# A minibinder for a DUF4440 protein, swap by swap

The binder covered a helix and a neighbouring strand on its target, a DUF4440 domain-containing protein from Acidobacteriaceae. Its second strand paired with the target's through backbone hydrogen bonds, while its first and third met the helix. All structures and binding outcomes here were computed, and none was measured.

Target sequence: MTAKTVLQTHHLVFYQALLDQDWSSLAELYADDYSLVRSNGSALSKEEVLTDLQSGDLVFRSIKLTNVLVRLIGSVALLTGDSQTIAERGGVEFVSHFRLVAVYVEDEGRIRLLHFQSTDIPAAHNAWLG

Starting binder, 74 residues: SLWVAFSTPVNGNPDATRSLVFLFDDLQVDFEVDEDDFEENSPEYDKLYEIGLKEAKKRGLKVDGKLTVEVFSA

Structure prediction before any mutation:
Amino acid sequence: MTAKTVLQTHHLVFYQALLDQDWSSLAELYADDYSLVRSNGSALSKEEVLTDLQSGDLVFRSIKLTNVLVRLIGSVALLTGDSQTIAERGGVEFVSHFRLVAVYVEDEGRIRLLHFQSTDIPAAHNAWLG
Amino acid sequence: SLWVAFSTPVNGNPDATRSLVFLFDDLQVDFEVDEDDFEENSPEYDKLYEIGLKEAKKRGLKVDGKLTVEVFSA
């Protein structure tokens, strides 16, 4: 596992699965004990997040990532960065600007997403911090 | 899209690295690179290396020895 393979997994597997609604690929990427913490403080298990996504209630339109730092220690990677995301909830579009951490683990030659968490960046006139 | 990673080891620990990762177009350089022809002895490598040192300094990232520059599609 390298910074290259972590970033390729993050963009070409994780983000792509969200954008393409490829829940099979997403379920394979998630660790069995995957955990999601959303910016509103909601904590979801793998099954809970897949159920929400499979409902079609949340739809991703655009995901942009900047200010990326990958910290590698052994079989663990911490990817941090800033995101500007355009999505729809219940057919209503919203724009999110947040800082994130994605924790990747390598297990038996496979890269799994173990944890994803985001914290909102306040709107103000600093909307282009990225 | 084409990306650039600037990587450094942590205090000589071979199992720990730090990498700053950018979209190539966000670096606003006046040249193009082909990831298949990108070489350490090229002027393009040298320009990216200097950018990587500046970005590491800006973020307080201590470069331990040599900074590595990698270009790849993602």

Each mutant was compared with the baseline, the best design up to that point. Swapped residues always belong to the binder.

## Methionine in place of Asp15 and Ala74

Asp15, in a loop, made a backbone hydrogen bond with target Gly74, and the terminal Ala74 rested against target Gln8. From what the model said, methionine at both sites likely diminished binding greatly. No reliable pose emerged, and neither swap could be blamed individually.

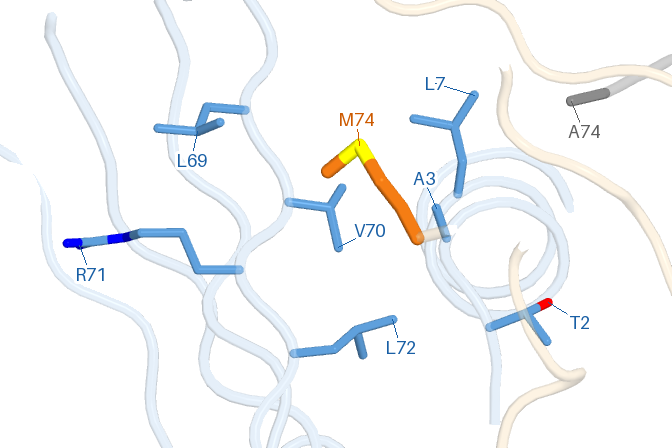
Methionine in place of Ala74, overlaid on the earlier pose near target Ala3, Leu7 and Val70, with the old side chain gray, the new one orange and target residues blue. Each close-up shows one of several predicted models, with close polar atoms joined by dashes; the text follows the consensus of the predictions, so the two can differ.

## Lysine in place of Phe72

Phe72, on the third strand, lay against Lys4 and Leu7 of the target helix. Predicted binding with lysine was far worse than the baseline's. The model could not place this mutant with confidence, perhaps because a positive charge suited neither the greasy leucine nor the like-charged lysine.

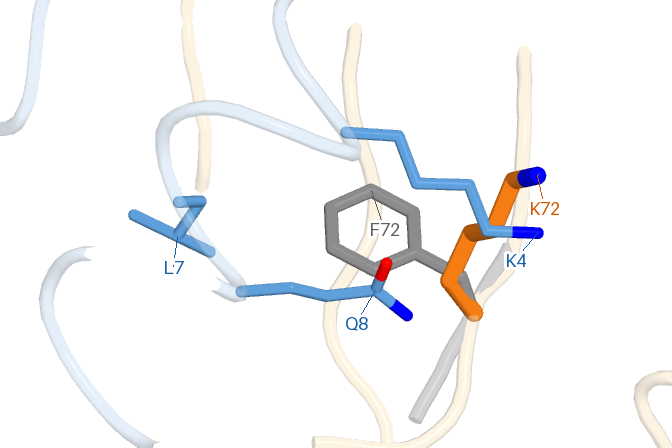
Lysine in place of Phe72, overlaid on the earlier pose beside target Lys4, Leu7 and Gln8.

## Glutamate in place of Ser19

Ser19, on the second strand, paired through its backbone with target Val70. For this binder, glutamate was predicted to hinder binding severely. The pose became uncertain. Glutamate can make the same backbone bond, so its larger side chain was the likely trouble.

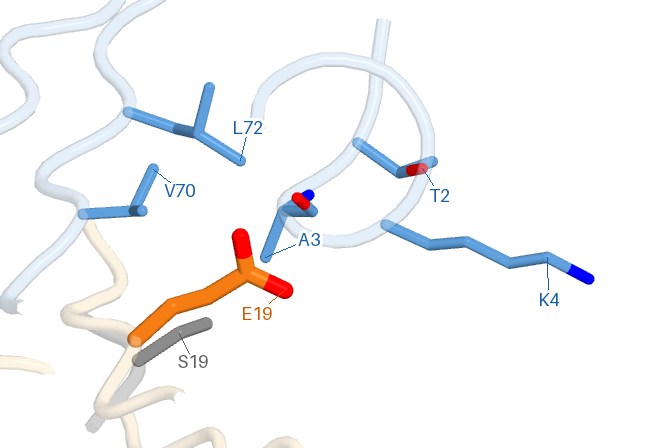
Glutamate in place of Ser19, overlaid on the earlier pose near target Ala3, Val70 and Leu72.

## Isoleucine in place of Ala16 and Phe72

Ala16 only grazed target Leu72, while Phe72 covered target Lys4 and Leu7. With isoleucine tried at both, binding held about steady, per the model. The pose changed, however: Ile16 met target Leu69 and Arg71, and Ile72 met target Gln8 and Leu12. This said little about isoleucine's fit in the original arrangement, and the baseline stayed.

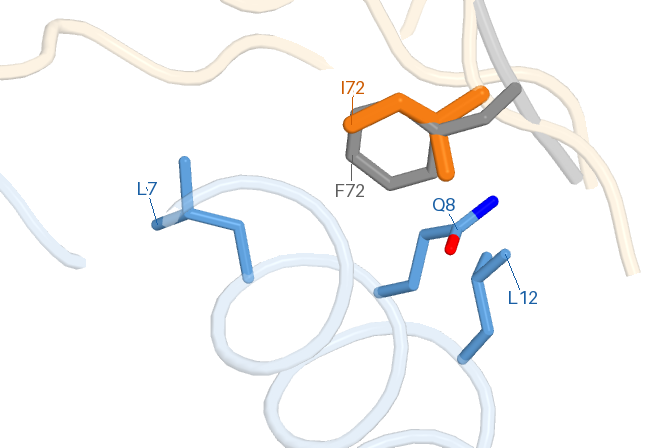
Isoleucine in place of Phe72 near target Leu7, Gln8 and Leu12, with the old binder overlaid on the new pose.

## Lysine in place of Ser19

This swap returned to the serine paired with target Val70. The computed effect of lysine on binding was strongly negative. No dependable pose was found. Both charges had now fared alike, suggesting that the sign of the charge was not the issue.

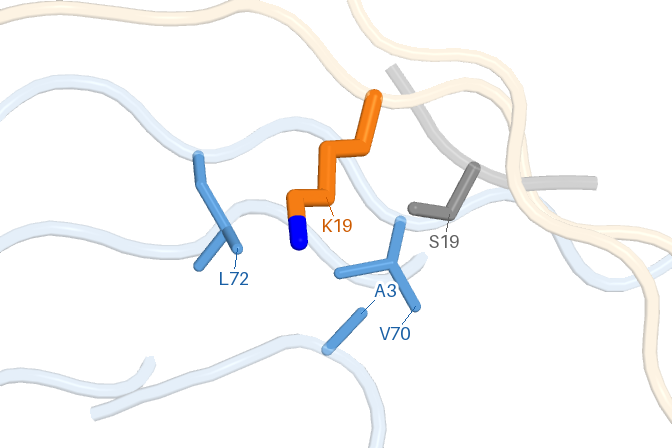
Lysine in place of Ser19, near target Ala3, Val70 and Leu72.

## Aspartate in place of Trp3

Trp3, on the first strand, leaned on target Leu7 and His11. The predicted effect of aspartate was much weaker binding. The complex was left ill defined, probably because a small carboxylate could not replace the ring's broad cover of the helix.

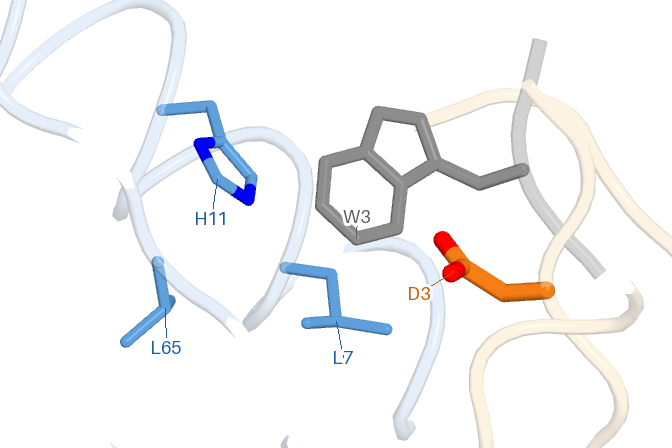
Aspartate in place of Trp3, near target Leu7, His11 and Leu65.

## Glutamate in place of Phe72

Here an acid replaced the ring lying on target Lys4 and Leu7. From what the model said, glutamate likely diminished binding sharply. No trustworthy pose remained. Any attraction to Lys4 apparently could not make up for the lost nonpolar contact.

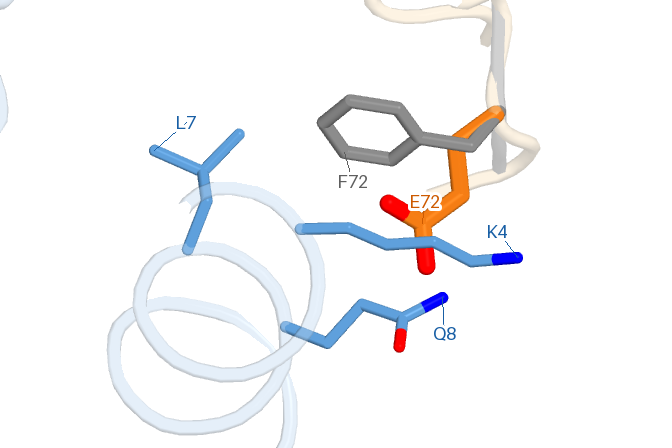
Glutamate in place of Phe72, overlaid on the earlier pose beside target Lys4, Leu7 and Gln8.

## Valine in place of Ser19

Valine, a residue that favors strands, replaced the serine bonded to target Val70. Modelled binding was far worse than the baseline's, and the pose was again unresolved. Charge alone could not explain all the Ser19 mutants. The site may have lacked room, or needed serine's hydroxyl.

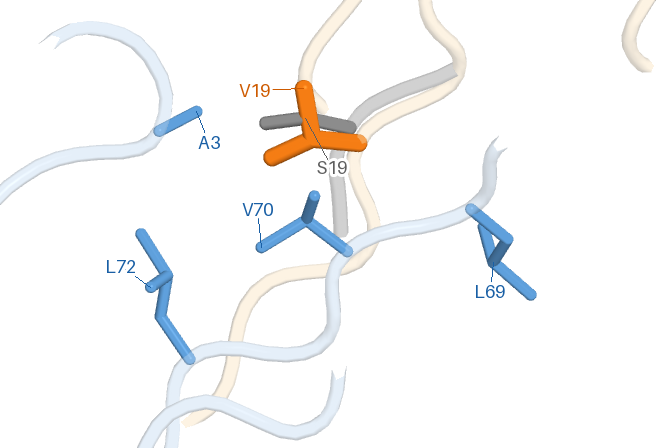
Valine in place of Ser19, near target Ala3, Val70 and Leu72.

## Arginine in place of Phe72

Arginine offered a flat but charged group where the ring met target Lys4 and Leu7. For this binder, it was predicted to hinder binding badly. As with lysine and glutamate, no convincing pose appeared, suggesting that the site needed a hydrophobic side chain.

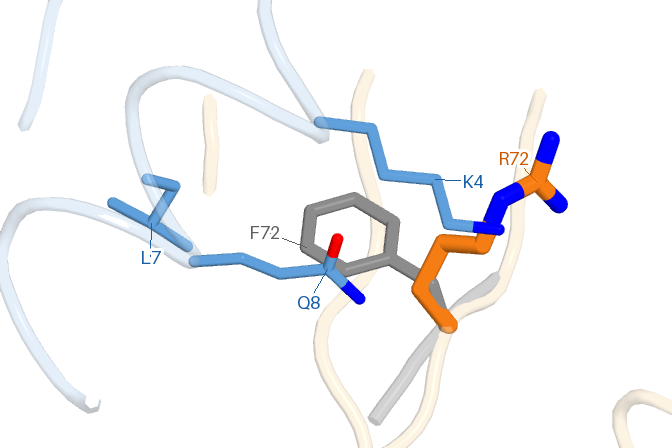
Arginine in place of Phe72, overlaid on the earlier pose beside target Lys4, Leu7 and Gln8.

## Proline in place of Ala74

Ala74 ended the third strand against target Gln8. With proline tried there, binding dropped, per the model. Pro74 touched target Leu12 instead, and binder Glu70 lost contact with target Lys4. The rigid ring may have shifted the strand's end.

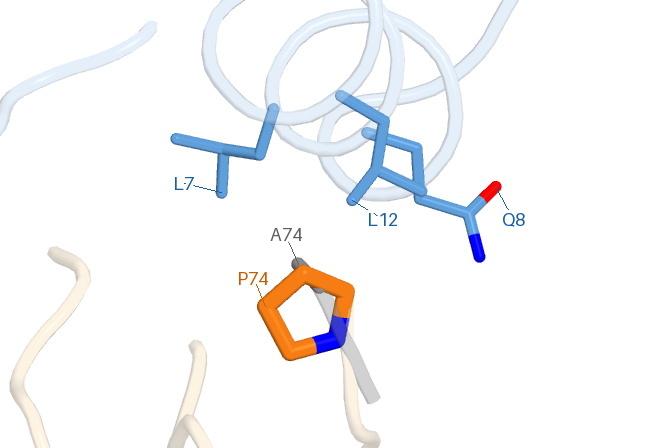
Proline in place of Ala74, near target Leu7, Gln8 and Leu12.

## Asparagine in place of Arg18

Arg18, on the second strand, lay against target Arg71. The computed effect of asparagine on binding was positive, and this mutant became the baseline. Asn18 merely brushed target Leu69, Val70 and Arg71, so the gain probably came from removing repulsion between the arginines.

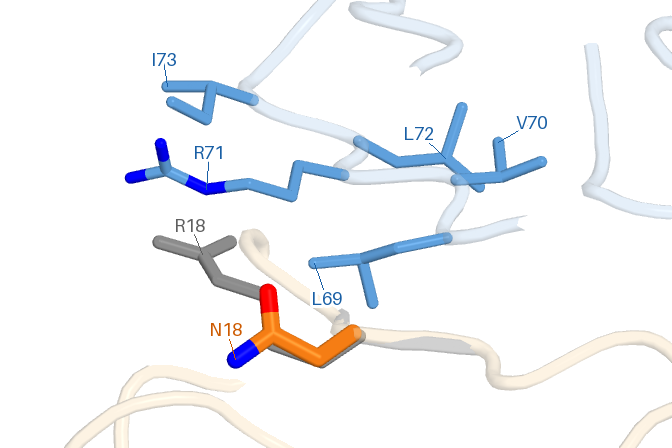
Asparagine in place of Arg18, near target Leu69, Val70 and Arg71.

## Leucine in place of Asn18, glutamate in place of Leu23

Asn18 touched the target strand only lightly, and Leu23, further along the second strand, had no lasting contact. The predicted effect of leucine and glutamate together was stronger binding, and both were carried forward. Leu18 settled against target Leu69 and Arg71, while Glu23 formed a salt bridge with target Lys64. Either the nonpolar contact or the charge pair could have helped; they were not tested apart.

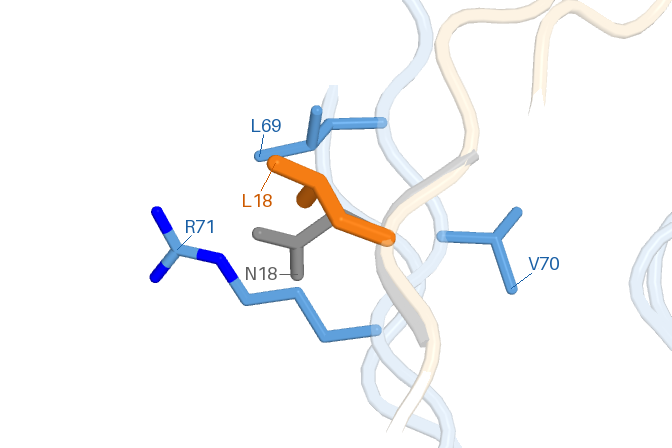
Leucine in place of Asn18, beside target Leu69, Val70 and Arg71.

## Tyrosine in place of Ala74

Ala74 still sat against target Gln8. From what the model said, tyrosine likely diminished binding. Like proline, it met target Leu12 instead. Binder Glu35 gained a salt bridge with target Lys4 while binder Glu70 lost its contact there, hinting that the bulkier end displaced the strand.

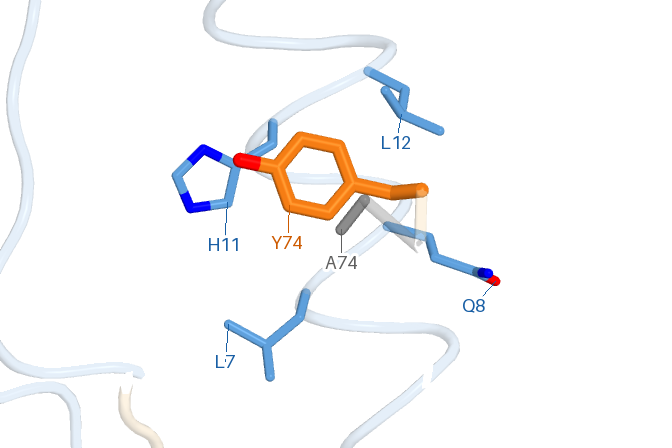
Tyrosine in place of Ala74, near target Gln8, His11 and Leu12.

## Histidine in place of Arg59, tyrosine in place of Phe72

Arg59, on the binder's helix, by now only skimmed target Asn67, and Phe72 lay on target Lys4 and Leu7. Predicted binding after both swaps was far worse than the baseline's. His59 made no steady contact, Tyr72 kept the ring's partners, and binder Glu35 again replaced Glu70 at target Lys4. These modest changes did not explain so large a loss.

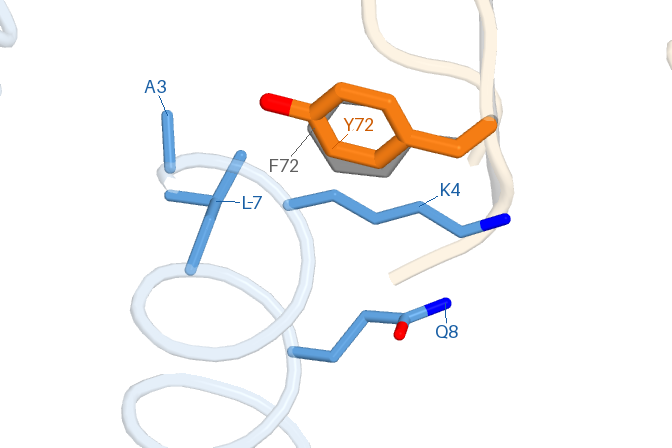
Tyrosine in place of Phe72, beside target Lys4, Leu7 and Gln8.

## Histidine in place of Leu18, glycine in place of Glu70

Leu18 touched target Leu69 and Arg71, and Glu70, on the third strand, touched target Lys4. For this binder, histidine and glycine together were predicted to hinder binding. His18 kept only Arg71, and Gly70 no longer reached the target. Either loss could have mattered, and glycine may also have loosened the strand.

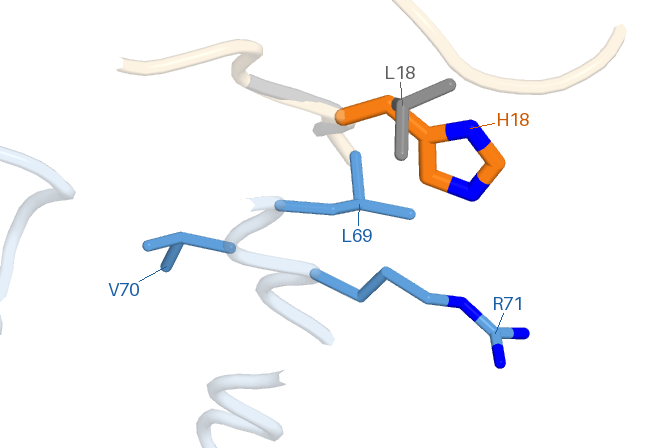
Histidine in place of Leu18, beside target Leu69, Val70 and Arg71.

## Leucine in place of Ala16, glutamine in place of Ala74

Ala16 grazed target Leu72, and Ala74 met target Gln8. With leucine and glutamine tried together, binding dropped steeply, per the model. Leu16 reached target Ile73, Gln74 moved to target Leu12, and binder Glu35 formed a salt bridge with target Lys4. The move to Leu12 echoed proline and tyrosine, though Leu16 may have shared the blame.

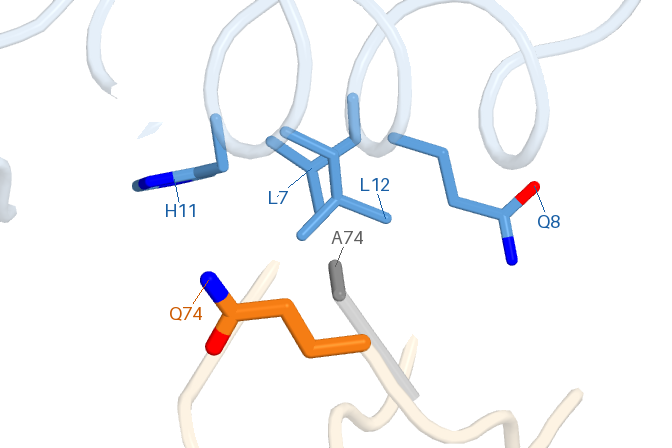
Glutamine in place of Ala74, near target Gln8, His11 and Leu12.

## Isoleucine in place of Val21

Val21, on the second strand, touched target Leu7 and Val68 and paired with the latter's backbone. The computed effect of isoleucine on binding was positive, and it was kept. Ile21 preserved those interactions and also reached target Ala3 and Val70, while binder Phe72 gained contact with target Gln8. The extra carbon probably filled nonpolar space between the target's helix and strand.

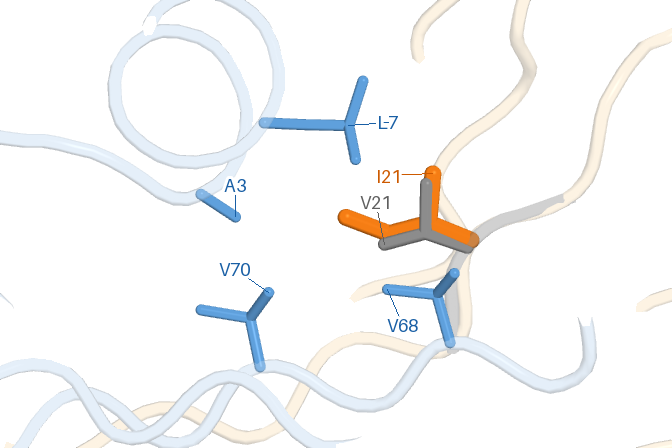
Isoleucine in place of Val21, among target Ala3, Leu7, Val68 and Val70.

## What this target wants from a binder

The best design carried Leu18, Ile21 and Glu23. It had a confidently modelled interface and was predicted to bind far better than the starting binder.

Final binder: SLWVAFSTPVNGNPDATLSLIFEFDDLQVDFEVDEDDFEENSPEYDKLYEIGLKEAKKRGLKVDGKLTVEVFSA

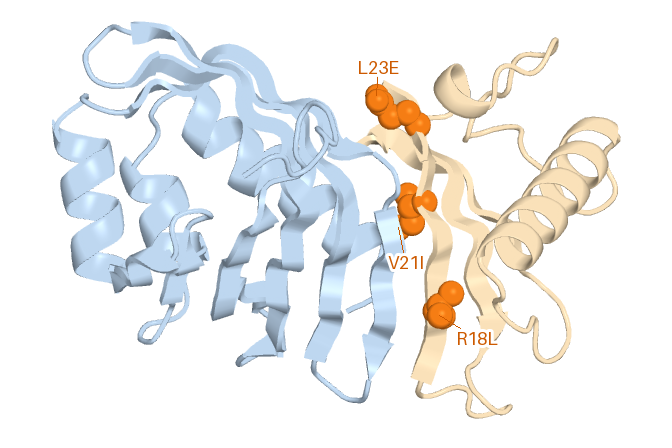
The whole final complex, with the target pale blue, the binder pale orange and side chains that differ from the start as orange spheres.

The predictions favored a paired strand, with binder Thr17, Ser19 and Ile21 bonded through their backbones to target Leu72, Val70 and Val68. Around target Leu7 they favored hydrophobic side chains: binder Trp3, Phe72 and Ile21, the last fitting better than valine. Opposite target Leu69 and Arg71 they favored an uncharged residue at binder position 18, with leucine in the best design and binder Leu20 also touching Leu69. Binder Glu23 and Asp26 formed salt bridges with target Lys64, although their separate worth was untested. Along the helix, binder Glu70 met target Lys4, and binder Ser73 and Ala74 met target Gln8.

The predictions argued against charged replacements for binder Trp3 or Phe72, arginine facing target Arg71, and larger residues in place of binder Ser19 or Ala74.